Scientist: The target is an acetyltransferase from Fusobacterium.

Target sequence: MKEYILKNGKKLVIRLAEEKDAEGLLVHINQAGRETDFLGFGKEGYDKDIEDEKKYIKSFTPKNFMLVAVIDDEIIASCSIGAREERIRLKHMGNLGICVQKKAWGIGVGKYLMEYALEKAKEGGLTKVNLDVRIDNEKAIHLYEKFGFEKEGTIKKCLFIDGVYYDNYIMGREV

Starting minibinder: MKKFSSMDEMAEFVAKILRSTIKEVAYASGEGKKATAKEVEEQVEAQADEIQDDYKLTPGQLEELKEKVRKRLQ

Predicted starting complex, target first:
């Protein structure tokens, strides 16, 4: 668990999601999906219920987990690391996903989430972390480059949103 | 970390990031809506503060950056 005092004076807590967070996490994810089209889901919602989310949280391992960022007892951002632990040739790699609600943009939450997620990935035995990002998401690309991620490729037509295709970079860093 | 040869180069880099952010702010407000001047200024302040921390800008350089960025967002 990590605690920070933000420039606005509020206390930020970053920790592993717990089963009690299942409802708040779904609220957070659905709110973030309504606020941007840079995510792999949007206004149609994240199709999971509270029991699905509890099962996901119960299944956490050192290589497969989700962090939550909490301000005033509310989840306002999340970061996941997912590895294919059953795949002997692939289990060294984790895929990172981060989403931050609009009300928490511009106050350093993404930076603190990234720091702790990479620390936990290293502790969990991952040696490589990868992510996808739309090629026009300059804010996210800037954050990832700041943390040592490099562009490793481009996947064309990665997202189809309202009749338009969008390309993603694949970015990665060693741990 | 990206290196800059001038404040104009830094301001263009920051403006590029902010154009992306401002589009998200407008998207979150609903179809056909634009980010308000207050919302834009909040994002300018936040991004400039991050750049100041990363590149150790003096107070004078910070104000110069913000002014150059604001012009580029008009």
């Amino acid at each position: 668990m990590k605690e920070y005092i933000l420039k606005n004076g509020k206390k930020l807590v970053i920790r592993l999601a717990e089963e009690k967070d299942a409802e708040g996490l779904l609220v957070h994810i659905n709110q973030a999906g309504r606020e941007t089209d840079f995510l792999g889901f949007g206004k149609e919602g994240y199709d999971k219920d509270i029991e699905d989310e509890k099962k996901y949280i119960k299944s956490f391992t050192p290589k497969n987990f989700m962090l939550v960022a909490v301000i005033d007892d509310e989840i306002i951002a999340s970061c996941s690391i997912g590895a294919r632990e059953e795949r002997i040739r692939l289990k060294h790699m984790g895929n990172l996903g981060i989403c931050v609600q609009k009300k928490a943009w511009g106050i350093g939450v993404g930076k603190y989430l990234m720091e702790y997620a990479l620390e936990k990935a290293k502790e969990g035995g991952l040696t490589k972390v990868n992510l996808d990002v739309r090629i026009d998401n300059e804010k996210a690309i800037h954050l990832y480059e700041k943390f040592g991620f490099e562009k490793e490729g481009t996947i064309k037509k990665c997202l189809f949103i309202d009749g338009v295709y969008y390309d993603n970079y694949i970015m990665g860093r060693e741990v | 970390m990206k290196k800059f040869s001038s404040m104009d180069e830094m301001a263009e880099f920051v403006a590029k990031i902010l154009r992306s952010t401002i589009k998200e702010v407008a998207y979150a407000s609903g179809e056909g809506k634009k980010a308000t001047a207050k919302e834009v200024e909040e994002q300018v302040e936040a991004q400039a503060d991050e750049i100041q921390d990363d590149y150790k800008l003096t107070p004078g350089q910070l104000e110069e950056l913000k002014e150059k960025v604001r012009k580029r967002l008009q």

Colleague: Every structure and binding effect here is computed rather than measured.

Scientist: The binder's Val25, in helix 1, rests against the target's Trp105. Does V25A weaken predicted binding?

Colleague: Yes, it comes out weaker, so Val25 stays. The variant cannot be placed reliably on the target. Alanine is probably too short to cover the tryptophan's broad ring.

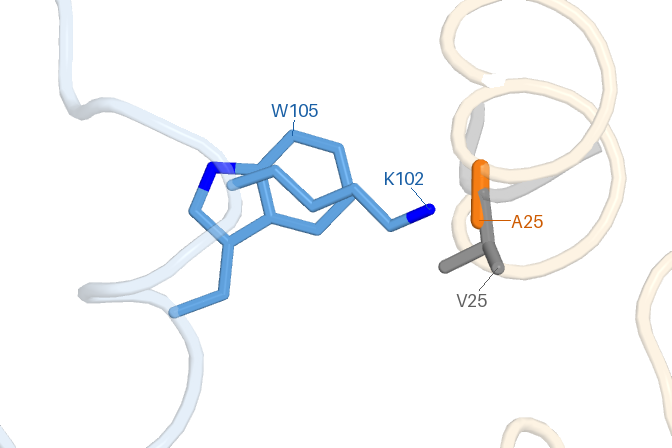
V25A near target Lys102 and Trp105, with the old side chain gray, the new one orange and target residues blue. Dashes in these pictures mark polar contacts in a single prediction; the text counts only contacts that most of the models share.

Scientist: Next door, Glu24 hydrogen-bonds to target Thr36 and touches Phe38 and Trp105. Which way does predicted affinity move with E24Q?

Colleague: Upward, and this becomes the baseline. Gln24 keeps those partners and adds hydrogen bonds to target Asp37, including its backbone. Binder Gln47 and Glu50 also engage target Lys139. The amide likely helps by replacing a negative charge near Asp37 with a hydrogen-bond donor.

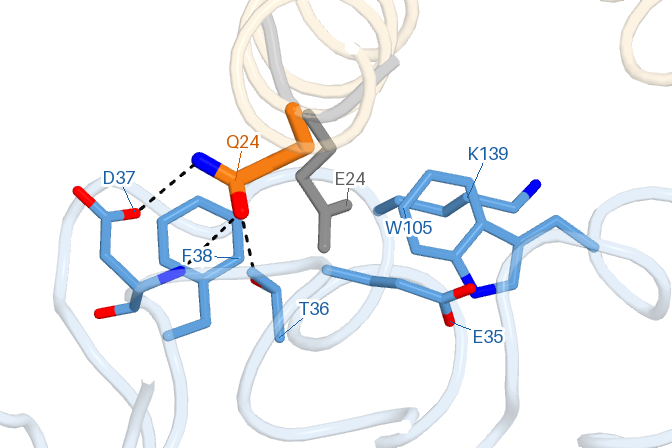
E24Q with target Thr36, Asp37, Phe38 and Trp105.

Scientist: Binder Ile17 lies against target Glu138, Lys139 and His142, while Asp53, in binder helix 2, forms a salt bridge with target Lys7. Would I17H with D53R be expected to give me a better binder?

Colleague: No, a far worse one, with no dependable binding arrangement. Losing a nonpolar contact or putting arginine near a lysine could each hurt, but this variant cannot separate them.

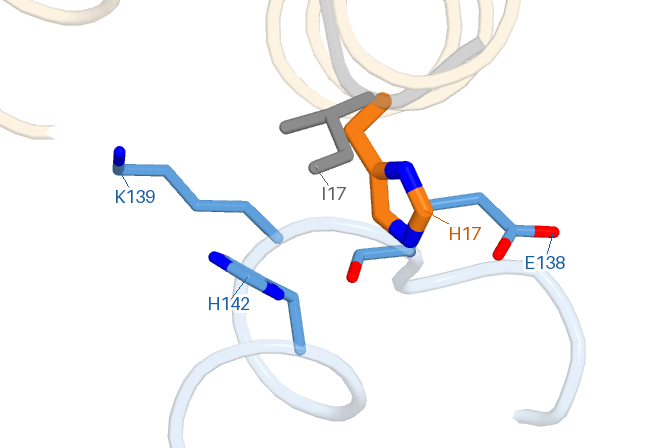
I17H laid onto the earlier design's pose, with target Glu138, Lys139 and His142.

Scientist: Ile51, in binder helix 2, only grazes target His142. Does I51Q make the modelled binding weaker?

Colleague: Yes, much weaker, and the binder's placement becomes uncertain. So slight a contact doesn't explain that. Perhaps isoleucine supports the packing between the binder's own helices.

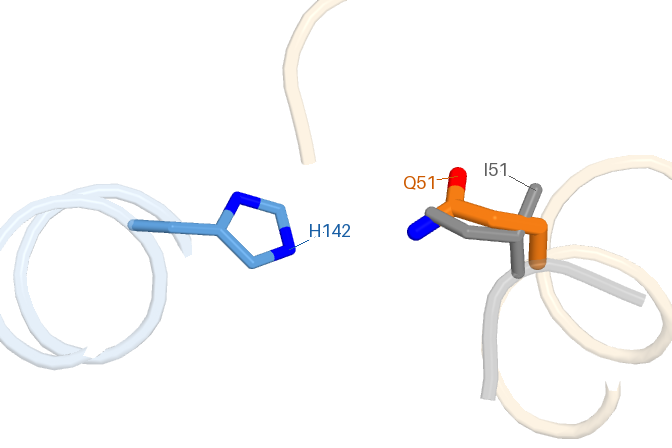
I51Q laid onto the earlier design's pose, with target His142.

Scientist: Tyr27, in binder helix 1, lies across target Glu35, Thr36 and Asp37. Where does Y27V take the computed affinity?

Colleague: Downward. Valine reaches only Thr36, and binder Gln24 loses a hydrogen bond to Asp37. The larger ring probably covers this stretch and steadies the neighboring bonds.

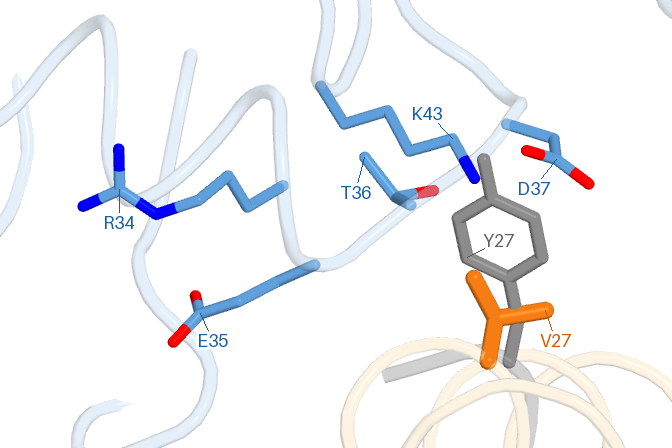
Y27V with target Glu35, Thr36, Asp37 and Lys43.

Scientist: Back to binder Val25, against target Trp105. Would ordering V25L give me a better binder, going by the predictions?

Colleague: Yes, a better one, and it joins the baseline. Leu25 touches target Lys102 as well as Trp105, although binder Glu50 loses its salt bridge to target Lys139. Taken with alanine, this suggests that the site rewards nonpolar reach.

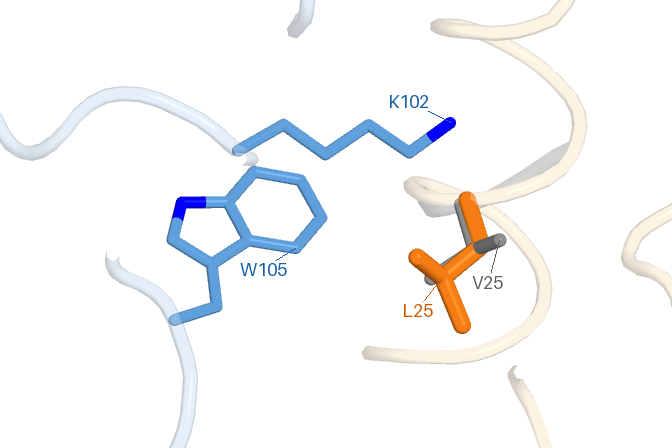
V25L with target Lys102 and Trp105.

Scientist: Ser20, in binder helix 1, hydrogen-bonds to the backbone of target Asp136 and touches Glu138. Is S20H predicted to weaken binding?

Colleague: Yes, greatly. Yet histidine keeps both contacts, hydrogen-bonds to target Asn137, and meets Phe38 and Lys139. The contacts don't account for the drop, though the ring may crowd a space suited to serine.

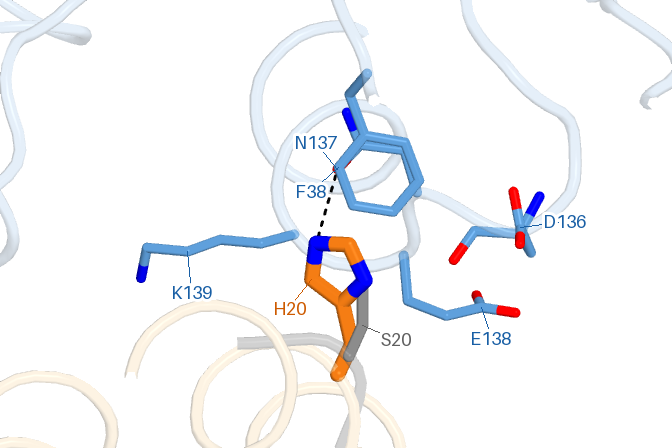
S20H with target Phe38, Asp136, Asn137, Glu138 and Lys139.

Scientist: Farther along that helix, Ser29 just brushes target Lys102. Which direction does modelled affinity take with S29N?

Colleague: Upward, so the baseline takes Asn29. It hydrogen-bonds to Lys102, and binder Glu50 gains a hydrogen bond to target His142. The longer side chain probably brings an acceptor oxygen within reach of the lysine's amino group.

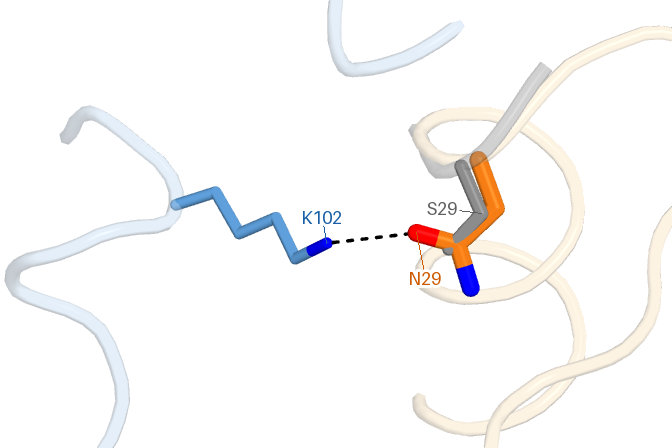
S29N with target Lys102.

Scientist: Binder Gln24 now hydrogen-bonds to target Thr36 and leans on Phe38 and Trp105. Should I expect a better binder from Q24S?

Colleague: No, a worse one is predicted. Serine retains only Trp105. Binder Ile17 also loses touch with target Glu138, and binder Ser20 loses its bond to the target's Asp136 backbone. Serine seems too short to span this site.

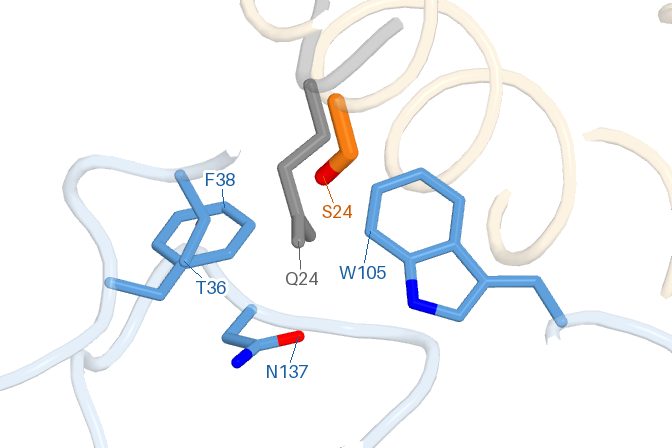
Q24S with target Thr36, Phe38 and Trp105.

Scientist: Met1, in a loop at the binder's start, has no lasting contact with the target. Does M1Q weaken computed binding?

Colleague: No, it is about the same, and the baseline keeps Met1. Glutamine finds no regular partner either, which is presumably why the edit matters so little.

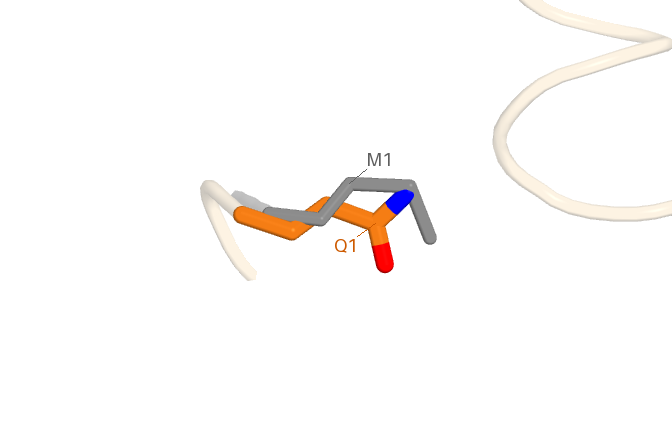
M1Q, with no target residue close enough to draw.

Scientist: Binder Ile17 sits against Glu138, Lys139 and His142 on a target helix. Which way does predicted affinity go with I17Q?

Colleague: Sharply downward. Glutamine touches the same residues, but binder Glu50 loses its hydrogen bond to His142. Even charged and polar residues offer carbon surfaces, and isoleucine likely suits those better than an amide that must shed water.

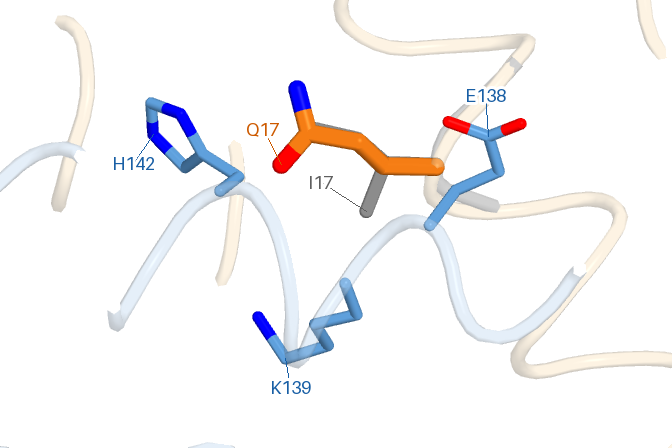
I17Q with target Glu138, Lys139 and His142.

Scientist: Consider binder Gln24 again, bonded to target Thr36 beside Phe38 and Trp105. Would Q24L be a better binder in the predictions?

Colleague: No, a far worse one. Leucine touches all of them but cannot make the hydrogen bond, and the bond from binder Glu50 to target His142 goes too. Despite its aromatic neighbors, this position appears to need a polar tip.

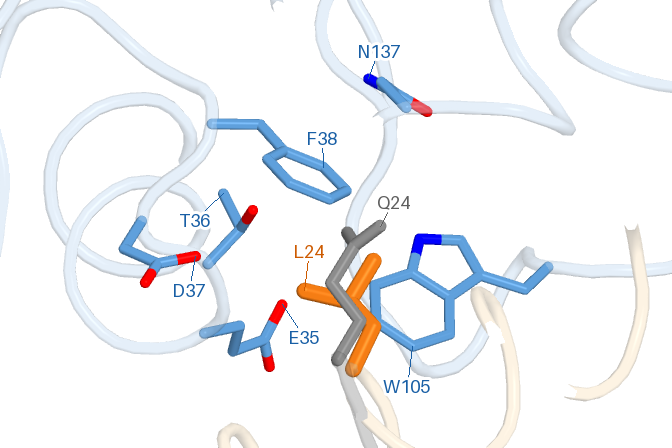
Q24L with target Thr36, Asp37, Phe38 and Trp105.

Scientist: Take that same Gln24 together with Ala46, in binder helix 2, which touches target Gly106. Do Q24M and A46S weaken predicted binding?

Colleague: Yes, by a lot. Met24 keeps target Phe38 and Trp105 but lacks the Thr36 bond, and binder Ile17 slips off target Glu138. Ser46 adds a hydrogen bond to the Gly106 backbone. The leucine result makes Met24 a suspect, but neither edit is isolated.

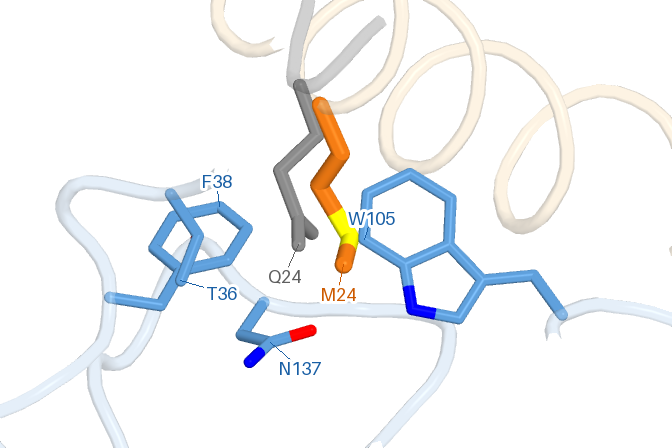
Q24M with target Thr36, Phe38 and Trp105.

Scientist: Binder Ser20 still holds the target's Asp136 backbone and touches Glu138. Where does computed affinity move with S20R?

Colleague: Far downward. Arginine forms a salt bridge with Asp136 and touches target Phe38, but gives up the backbone bond and approaches the target's positive Arg134. Binder Lys16, Gln47 and Glu50 lose their links to target Glu138, Lys139 and His142, respectively. Bulk and repulsion probably outweigh the new bridge.

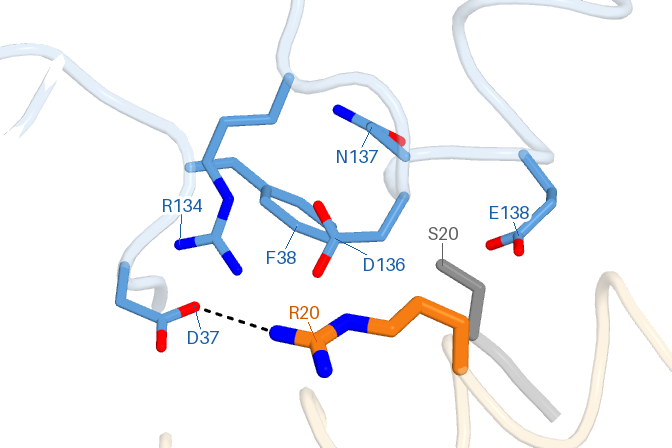
S20R with target Phe38, Arg134, Asp136 and Glu138.

Scientist: Gln47, in binder helix 2, hydrogen-bonds to target Lys139. Would Q47H be expected to bind better than what I have now?

Colleague: No, it is predicted to be worse. Histidine touches Lys139 without the hydrogen bond, and binder Glu50 loses its bond to target His142. The flexible amide may meet the lysine more easily than a rigid ring.

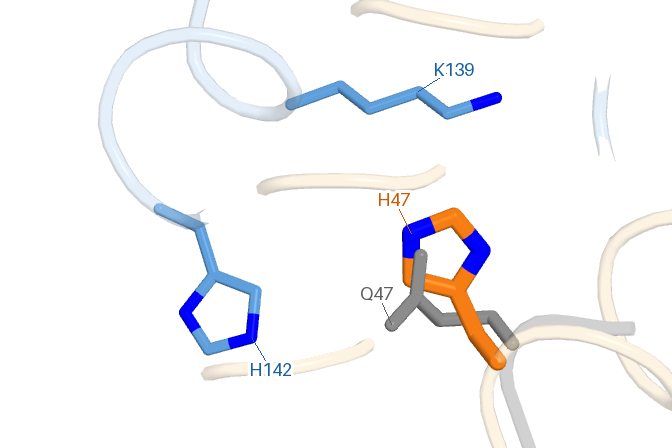
Q47H with target Lys139 and His142.

Scientist: What about S20E, replacing the binder serine that contacts target Asp136 and Glu138? Is modelled binding weaker?

Colleague: Yes, weaker. Glutamate touches only target Phe38, and binder Gln47 and Glu50 lose their hydrogen bonds to the target. Histidine, arginine and glutamate all fall short, so size looks like the shared problem, whatever the charge.

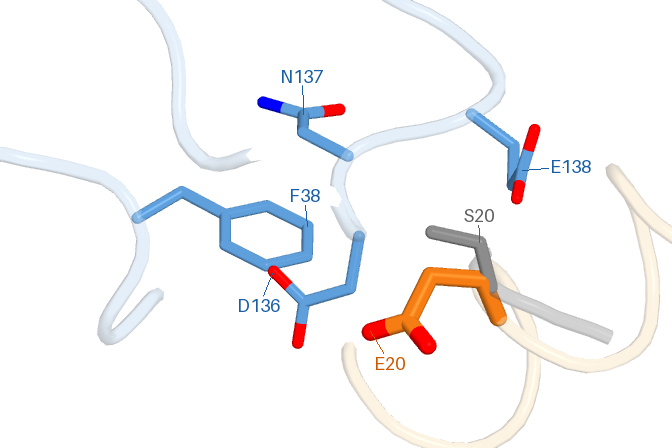
S20E with target Phe38, Asp136, Asn137 and Glu138.

Scientist: In binder helix 1, Phe13 rests on target His142, and Thr21 hardly reaches target Lys139. Which way does predicted affinity move with F13Y and T21V?

Colleague: Upward, and both enter the baseline. Tyr13 keeps the His142 contact and adds a hydrogen bond to it, while Val21 settles against Lys139. Binder Glu50 regains its salt bridge to Lys139, though binder Ile17 loses target Glu138. The added hydroxyl, the nonpolar valine or both could be responsible.

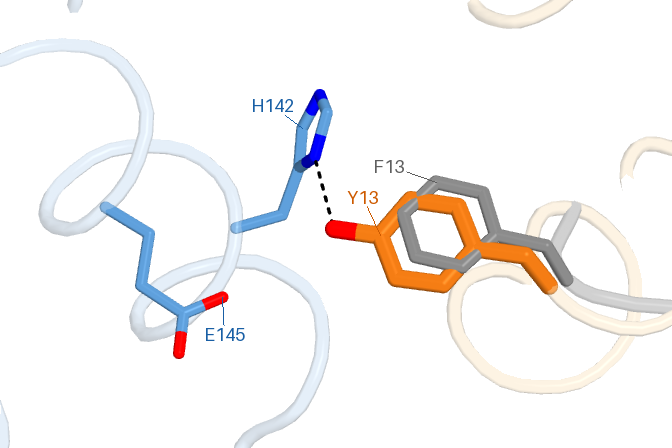
F13Y with target His142 and Glu145.

Scientist: Which design is best overall?

Colleague: The one carrying F13Y, T21V, E24Q, V25L and S29N. It is predicted to bind far better than the start, and its interface is modelled with confidence.

Final sequence: MKKFSSMDEMAEYVAKILRSVIKQLAYANGEGKKATAKEVEEQVEAQADEIQDDYKLTPGQLEELKEKVRKRLQ

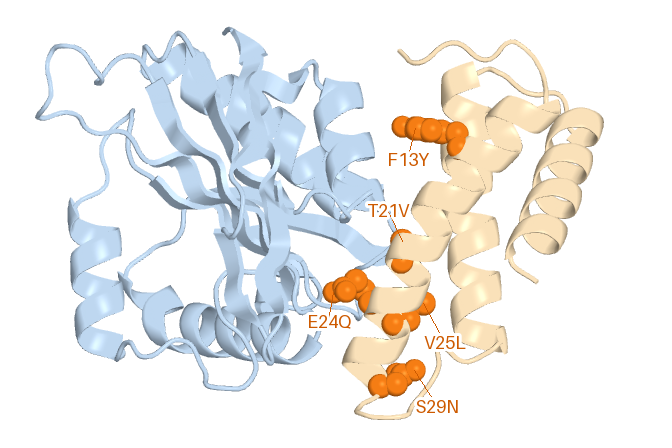
The whole final complex, with the target pale blue, the binder pale orange and side chains that differ from the start as orange spheres.

Scientist: So what does this target want from a binder?

Colleague: Along binder helix 1, the predictions favor a small serine at 20 against the target's Asp136 backbone, and glutamine at 24, long and polar enough to bond with target Thr36 and Asp37. Around these, they favor nonpolar Ile17 against target Lys139 and His142, Leu25 against target Trp105, the broad Tyr27 ring over target Glu35 to Asp37, and Asn29 bonding to target Lys102. Binder Tyr13 and Val21 are supported only as a pair.

In binder helix 2, they favor Gln47 for target Lys139, and Ile51 despite its slight contact. The best design also keeps salt bridges from its Lys16, Glu39, Glu50, Asp53 and Asp54, though no variant isolates their worth.

The predictions disfavor bulky side chains at binder position 20, acidic, short or nonpolar ones at 24, polar ones at 17 and 51, smaller ones at 25 and 27, and histidine at 47, even where the replacement touches more of the target.